Engineer: The target is a bacterial YdhG-like domain-containing protein, with the sequence: MADAKTKPTAASVDEYLASRATAQQLVDCHAIMAICARVTGHPPVMWGPSIVGFGSYSYRYDSGHSGTSCLTGLAVRGKELVVYLMVEDPAQMELLTRLGKHRRTAACLYLKRLADVDTAVLEQLIAASVADLQRRYPGATPA

The starting minibinder is: GSEREEKLIEGVIKKAKERGVEVSDEELREIIRKLMREVRTGKLQGPMKLMYMGDPSEEVMEMAVDEMVEIAKAKLKQ

In silico complex, binder last:
């Protein structure tokens, strides 16, 4: 039986955050979650054991296998918070120059503290990533 | 590909074998490399995107392996 960990679950977001976040991270997580909810128009839902996700889109491999993923989301990872968003677009690269202190990959943004960044710029980054996904995947959940 | 890619592939193969996937290492490598190319060409693909283009946690790695195992099983039944 397949374990479809890429699907939303009934697991409690509050319990996840309580188990992983420091007091400061918890405040920061709620602020980031408010941004994600505002941008996507959807409430937080656990995706697998460690991703707090917002919205969804569907994908298909050439084999025919399909799955779903959230449009954006966050995780608590040790001393860092992870924000899941695409960081490949030149427009997003420009926004990153104005964000503040962070570490990144193409698919993830890593923050130690929300106080280190401009939250208006962070919201723009999240919004740009969500819009790109909605454009690429027309069946994605609308905002 | 890169040394990082090869380490990721070896890790996925190890986890797949631990779960009892009965394909050769060669077949698994072929499947994994094909999926990584799909991600590189702009096909956004769930946990494999996070594994390949991120700095995956153990939990993300397990999600990616679960998906790859399901794809491998589906290919065997064709």
């Amino acid at each position: 039986m397949a374990d479809a960990k890429t699907k939303p679950t009934a697991a409690s977001v509050d319990e996840y955050l309580a188990s992983r976040a420091t007091a400061q991270q918890l405040v920061d997580c709620h602020a980031i979650m408010a941004i994600c909810a505002r941008v996507t128009g959807h409430p937080p839902v656990m995706w697998g054991p460690s991703i707090v996700g917002f919205g969804s889109y569907s994908y298909r491999y050439d084999s025919g296998h399909s799955g779903t993923s959230c449009l954006t989301g966050l995780a608590v990872r040790g001393k860092e918070l992870v924000v899941y968003l695409m960081v490949e677009d030149p427009a997003q690269m420009e926004l990153l120059t104005r964000l503040g202190k962070h570490r990144r990959t193409a698919a993830c943004l890593y923050l130690k503290r929300l106080a280190d960044v401009d939250t208006a710029v962070l919201e723009q980054l999240i919004a740009a990533s969500v819009a790109d996904l909605q454009r690429r995947y027309p069946g994605a959940t609308p905002a | 590909g890169s040394e990082r890619e090869e380490k990721l592939i070896e890790g996925v193969i190890k986890k797949a074998k631990e779960r009892g996937v009965e394909v050769s290492d060669e077949e698994l490598r072929e499947i994994i490399r094909k999926l990584m190319r799909e991600v590189r060409t702009g096909k956004l693909q769930g946990p494999m995107k996070l594994m390949y283009m991120g700095d995956p946690s153990e939990e993300v790695m397990e999600m990616a392996v679960d998906e790859m195992v399901e794809i491998a099983k589906a290919k065997l039944k064709q």

Analyst: Every structure and every effect on binding discussed here comes from computation, not experiment.

Engineer: How would E59→K change the binder's engagement with the target?

Analyst: It is predicted to weaken engagement. Binder E59, in helix 4, forms a salt bridge with target R20, packs against P49 and S50, and hydrogen-bonds to S50. The lysine variant has no reliable pose, but a positive charge facing that arginine is a plausible problem. The starting design remains our reference, the best so far.

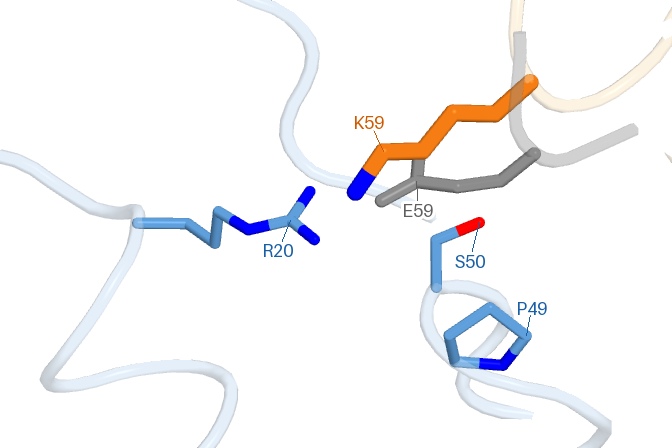
E59→K beside target R20, P49 and S50, overlaid on the earlier pose, with the old side chain gray, the new one orange and target residues blue. Only one of the repeated predictions is pictured each time, with dashes for its possible hydrogen bonds; some don't hold up in repeat predictions, and the text doesn't count them.

Engineer: Is G42→K + K73→L an improvement over the reference?

Analyst: Yes, a large predicted improvement, and it becomes the reference. In a binder loop, G42's backbone hydrogen bond to target R136 gives way to a lysine that packs and forms a salt bridge with target D62. Binder position 73 has no lasting target contact either way, while binder E70 gains packing on target H65. The charge pair is the likelier cause, though this variant cannot separate the changes.

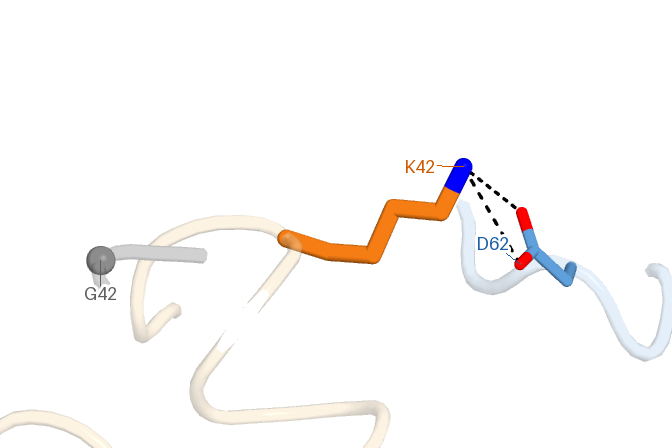
G42→K beside target D62, with the old binder overlaid on the new pose.

Engineer: Does M48→Q + E67→Y improve or worsen binding?

Analyst: It worsens predicted binding sharply. Binder M48 only grazes target Y61, whereas binder E67 packs and hydrogen-bonds with target Y59 and Y61. Losing a carboxylate suited to those tyrosine hydroxyls may be the cost, but with paired changes and no dependable pose, that is uncertain.

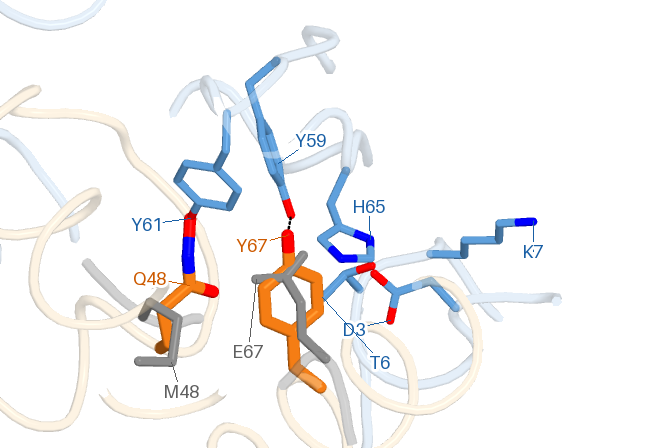
M48→Q + E67→Y, with target residues including Y59, Y61 and H65.

Engineer: Does binding get worse or better with I31→L?

Analyst: Better, by the prediction, so L31 joins the reference. Neither side chain at this helix 2 position holds a target contact. Elsewhere, hydrogen bonds appear from binder Q45 to the backbone of target R60, binder E67 to target H65, and binder I71's backbone to target S63. Leucine may adjust the binder's own packing and so its fit.

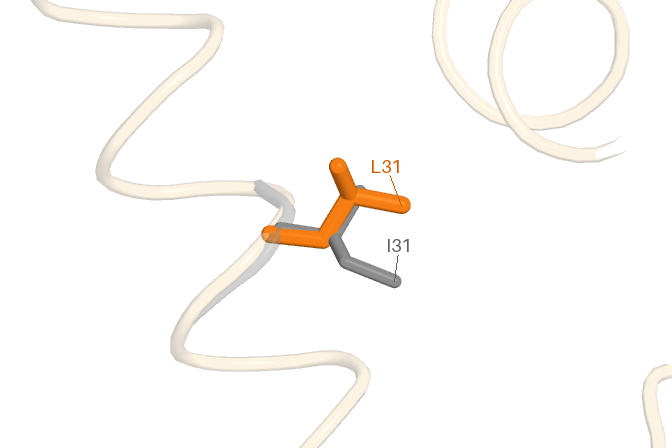
I31→L, with no target residue near enough to draw.

Engineer: Is binding preserved, improved or reduced following M61→L?

Analyst: Predicted binding is greatly reduced. Position 61, in helix 4, has no steady hold on the target with either residue. Yet binder Q45 loses its hydrogen bonds to target R60 and Y137, binder I71 loses its bond to target S63, and binder E38 comes near the like-charged target D62. Branched leucine may disturb how the helices sit together.

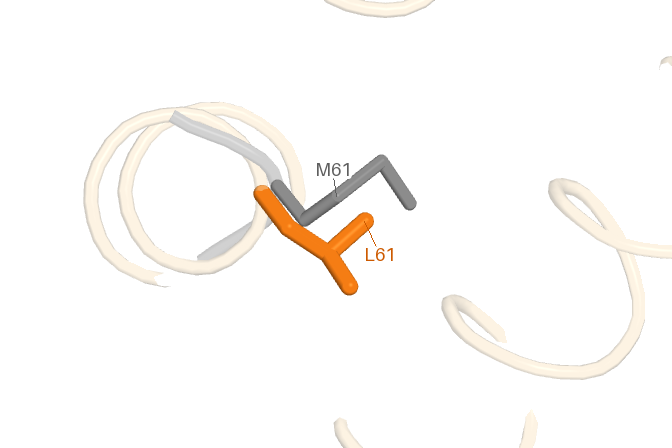
M61→L, with no target residue within drawing range.

Engineer: How would K42→G change engagement?

Analyst: It is expected to weaken engagement greatly. Restoring glycine removes the salt bridge to target D62 and leaves no trustworthy pose. Since binder L73 is still present, this points to the lysine as an important part of the earlier paired gain.

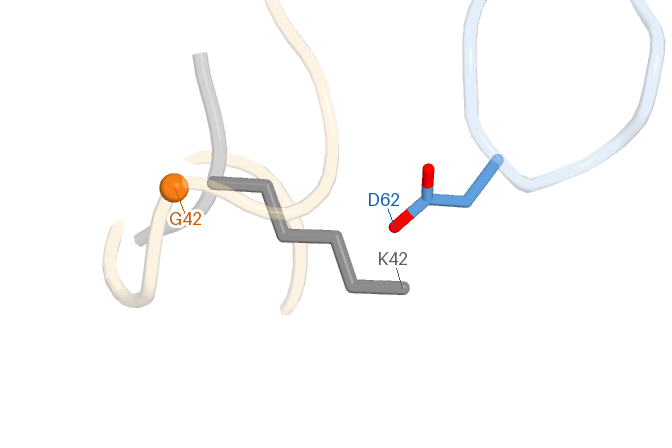
K42→G beside target D62.

Engineer: Is E67→P an improvement over the reference?

Analyst: No, a long step backward in predicted binding. Binder E67 packs and hydrogen-bonds with target Y59, Y61 and H65, and the variant finds no convincing pose. Proline cannot supply those bonds and probably distorts helix 4 as well.

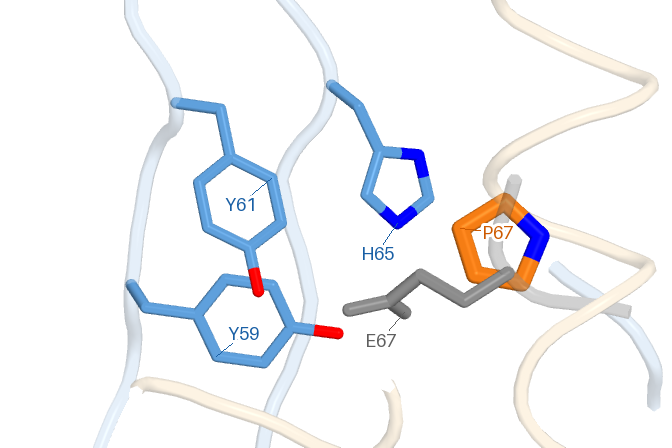
E67→P with target Y59, Y61 and H65.

Engineer: Does K42→G + Q45→D improve or worsen binding?

Analyst: It is predicted to worsen it severely, with no reliable pose. Binder K42's bridge to target D62 is removed. Binder Q45, in the same loop, packs against target Y59 and hydrogen-bonds with R60, Y61 and Y137 in the reference. K42→G is very damaging alone, so this says little about aspartate.

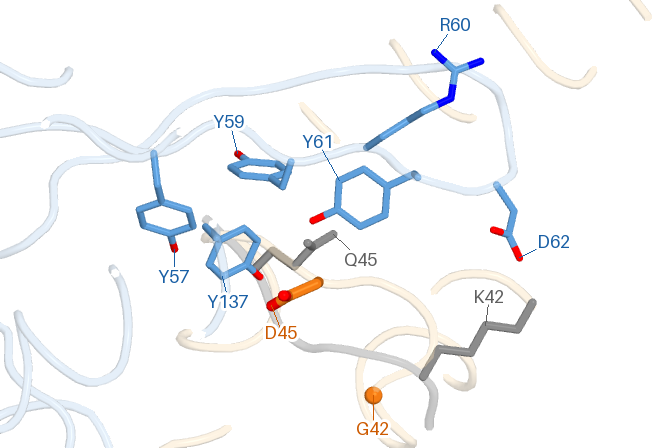
K42→G + Q45→D overlaid on the earlier pose, with target Y57, Y59, R60, Y61, D62 and Y137.

Engineer: Does binding get worse or better with G54→L?

Analyst: Much worse, as computed. Binder G54, in the loop after helix 3, just brushes target T105, C108 and Y110. The variant's placement is uncertain, but leucine may be too bulky here, or the turn may need glycine's backbone freedom.

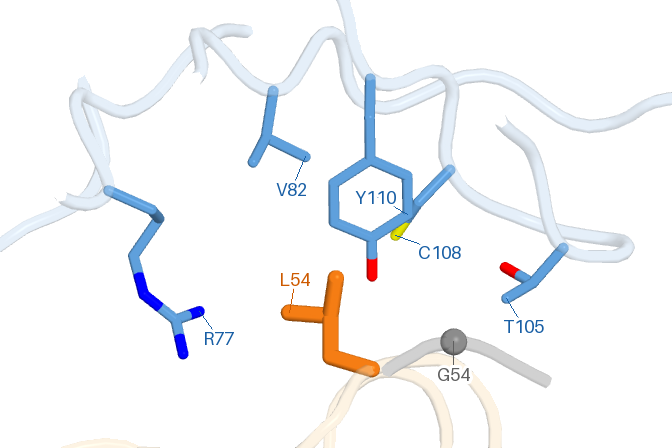
G54→L with target R77, V82, T105, C108 and Y110.

Engineer: Is binding preserved, improved or reduced following Q45→D + M53→I?

Analyst: Heavily reduced in the prediction, with no credible pose. Besides altering Q45's hydrogen-bonding side chain, this replaces binder M53 in helix 3, which rests on target M86 and A106 while its backbone bonds to T105, A106 and A107. Isoleucine branches close to the backbone and might upset that pairing, though neither change is isolated here.

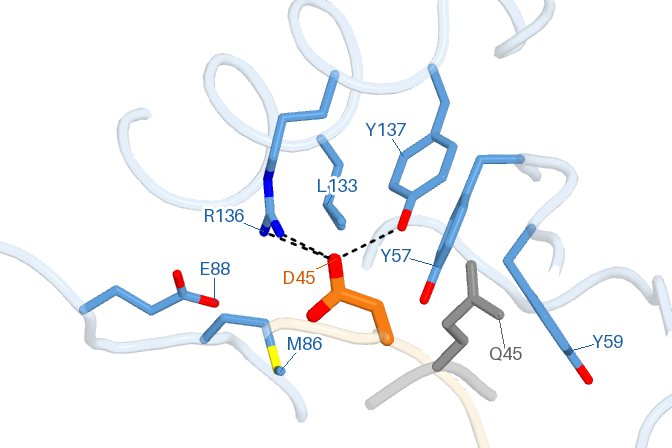
Q45→D, with target residues including Y57, Y59, R136 and Y137.

Engineer: How would L44→P change engagement?

Analyst: It strengthens modelled engagement, and P44 enters the reference. Binder L44 has no regular target contact, and proline only skims target Y61. Binder Q45 trades its hydrogen bond to target R60 for one to Y57. Binder E67 lets go of target Y61, and binder K43 nears the like-charged target R136. These mixed shifts don't explain the gain; proline may stiffen the loop in a useful shape.

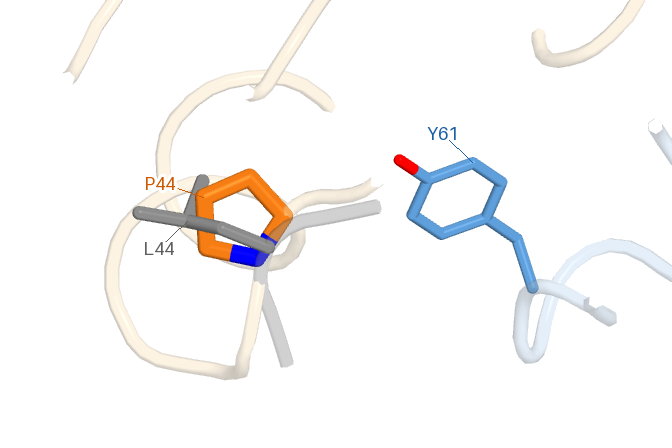
L44→P beside target Y61.

Engineer: Is Q45→Y + I71→V an improvement over the reference?

Analyst: No, it's a predicted step backward. Binder Y45 packs among target Y59, Y61 and Y137 but lacks glutamine's hydrogen bonds to Y57, Y61 and Y137. Binder V71 keeps isoleucine's contacts. Binder E67 also loses its bond to target H65, and binder E38 approaches target D62. The lost hydrogen bonds may matter, but either change could be responsible.

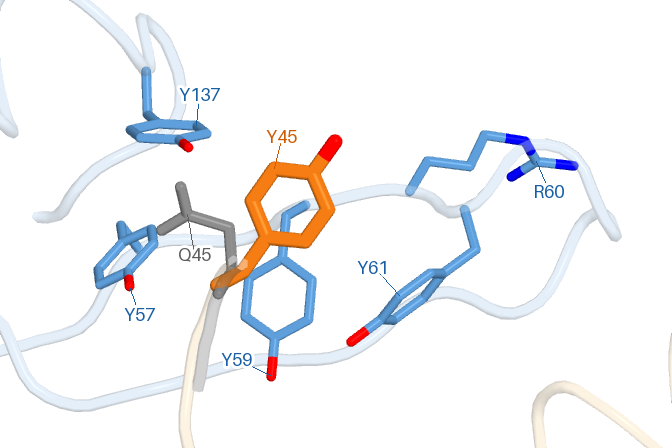
Q45→Y with target Y57, Y59, R60, Y61 and Y137.

Engineer: Does I71→L improve or worsen binding?

Analyst: It worsens computed binding. Leucine still lies against target Y61 and H65, but the backbone hydrogen bond to target S63 disappears. Binder E67's bond and E70's packing with target H65 go too, as does binder A74's packing on target S63. Side-chain shape here seems to help seat this end of helix 4.

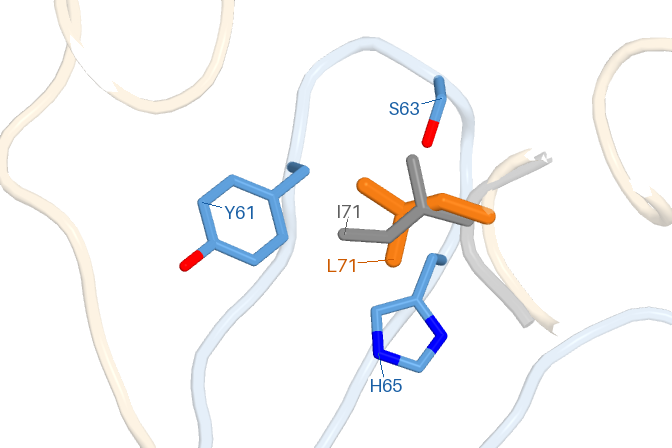
I71→L with target Y61, S63 and H65.

Engineer: Does binding get worse or better with Q45→D alone?

Analyst: Most likely neither, by the prediction, so the reference keeps glutamine. Aspartate retains the hydrogen bonds to target Y57, Y61 and Y137 and the packing on Y57 and Y59. It adds a salt bridge to target R136 without evident benefit. That casts suspicion on M53→I in the earlier pair, although that variant lacks P44.

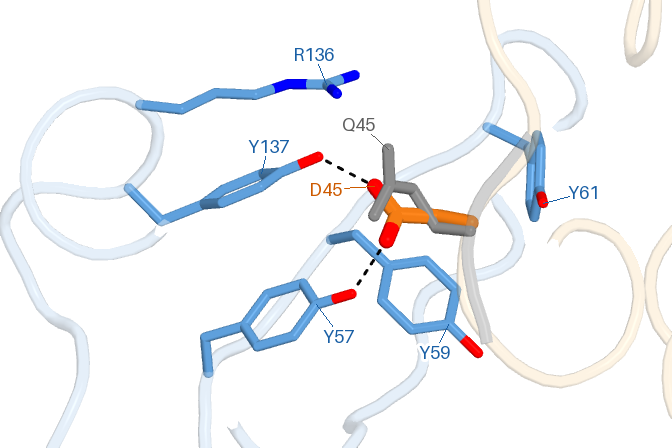
Q45→D with target Y57, Y59, Y61, R136 and Y137.

Engineer: Is binding preserved, improved or reduced following V39→I?

Analyst: Predicted binding is preserved, and valine stays. Both side chains sit against target Y61 from helix 2, so the extra carbon appears to be tolerated without adding anything.

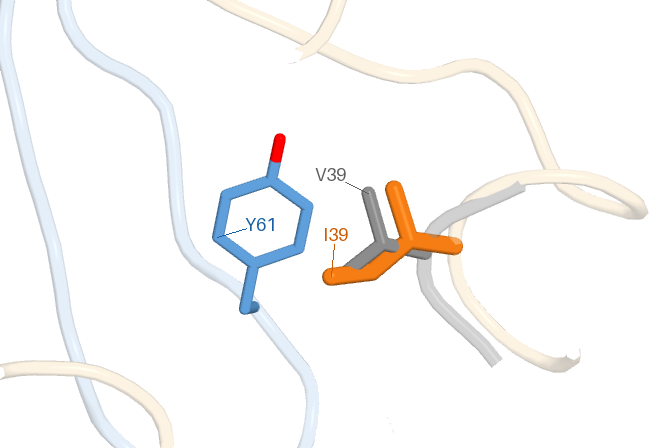
V39→I beside target Y61.

Engineer: How would E70→I change engagement?

Analyst: It is modelled to weaken engagement greatly. Isoleucine keeps glutamate's packing on target H65 and adds target A2 and A4. However, binder E67 loses its hydrogen bond to target H65, and binder I71 and A74 lose contact with target S63. The new hydrophobic contacts may draw helix 4 out of position.

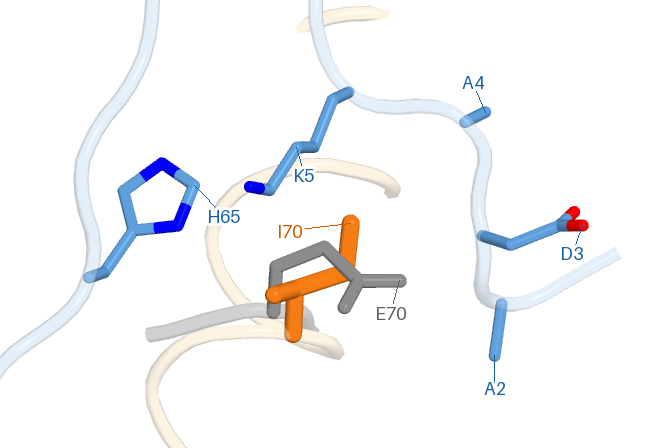
E70→I with target A2, D3, A4, K5 and H65.

Engineer: Is R19→Y + E62→Y an improvement over the reference?

Analyst: No, a large step backward in predicted binding. Neither binder position, in helices 1 and 4, steadily contacts the target before or after. Still, binder D55 loses its salt bridge to target R103 and its backbone hydrogen bonds to target R77 and Y110. The damage looks indirect and cannot be assigned to either tyrosine.

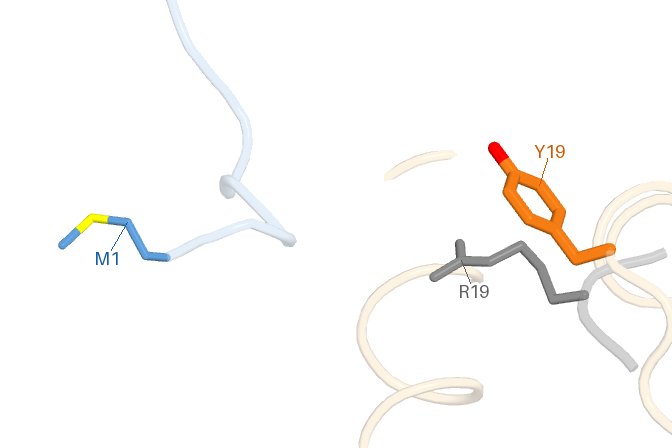
R19→Y with target M1.

Engineer: Which design is best overall?

Analyst: The one carrying I31→L + G42→K + L44→P + K73→L, which has a confidently modelled interface and is predicted to bind far better than the start: GSEREEKLIEGVIKKAKERGVEVSDEELRELIRKLMREVRTKKPQGPMKLMYMGDPSEEVMEMAVDEMVEIALAKLKQ

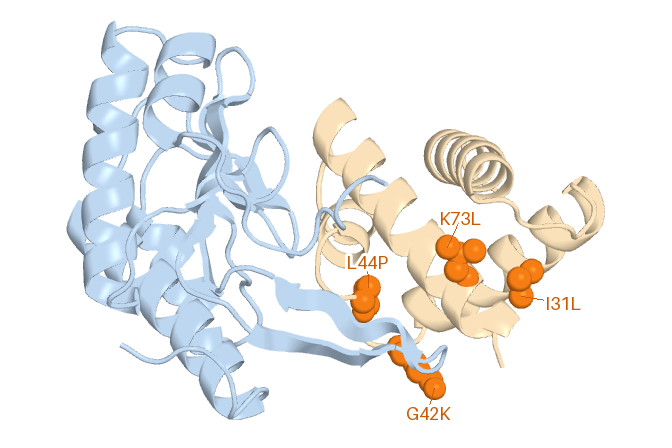
The final complex, with the target pale blue, the binder pale orange and side chains that differ from the start as orange spheres.

Engineer: What does this target want from a binder?

Analyst: The predictions favor lysine at binder position 42, facing target D62, proline at 44, and a hydrogen-bonding glutamine or aspartate at 45 among the target's tyrosines. Along helix 4, they favor glutamate at 59 for target R20, at 67 for target Y59 and H65, and at 70 beside H65, with isoleucine over leucine at 71. They also support keeping binder M53, G54 and D55, which offer backbone pairing with target A106 and A107, a compact turn, and an acid for target R77 and R103. Away from the contacts, they prefer binder L31 and M61, while position 39 on target Y61 accepts valine or isoleucine. They argue against reversing the charge at 59, adding bulk at 54, placing proline at 67, or gaining hydrophobic contact at the expense of existing hydrogen bonds.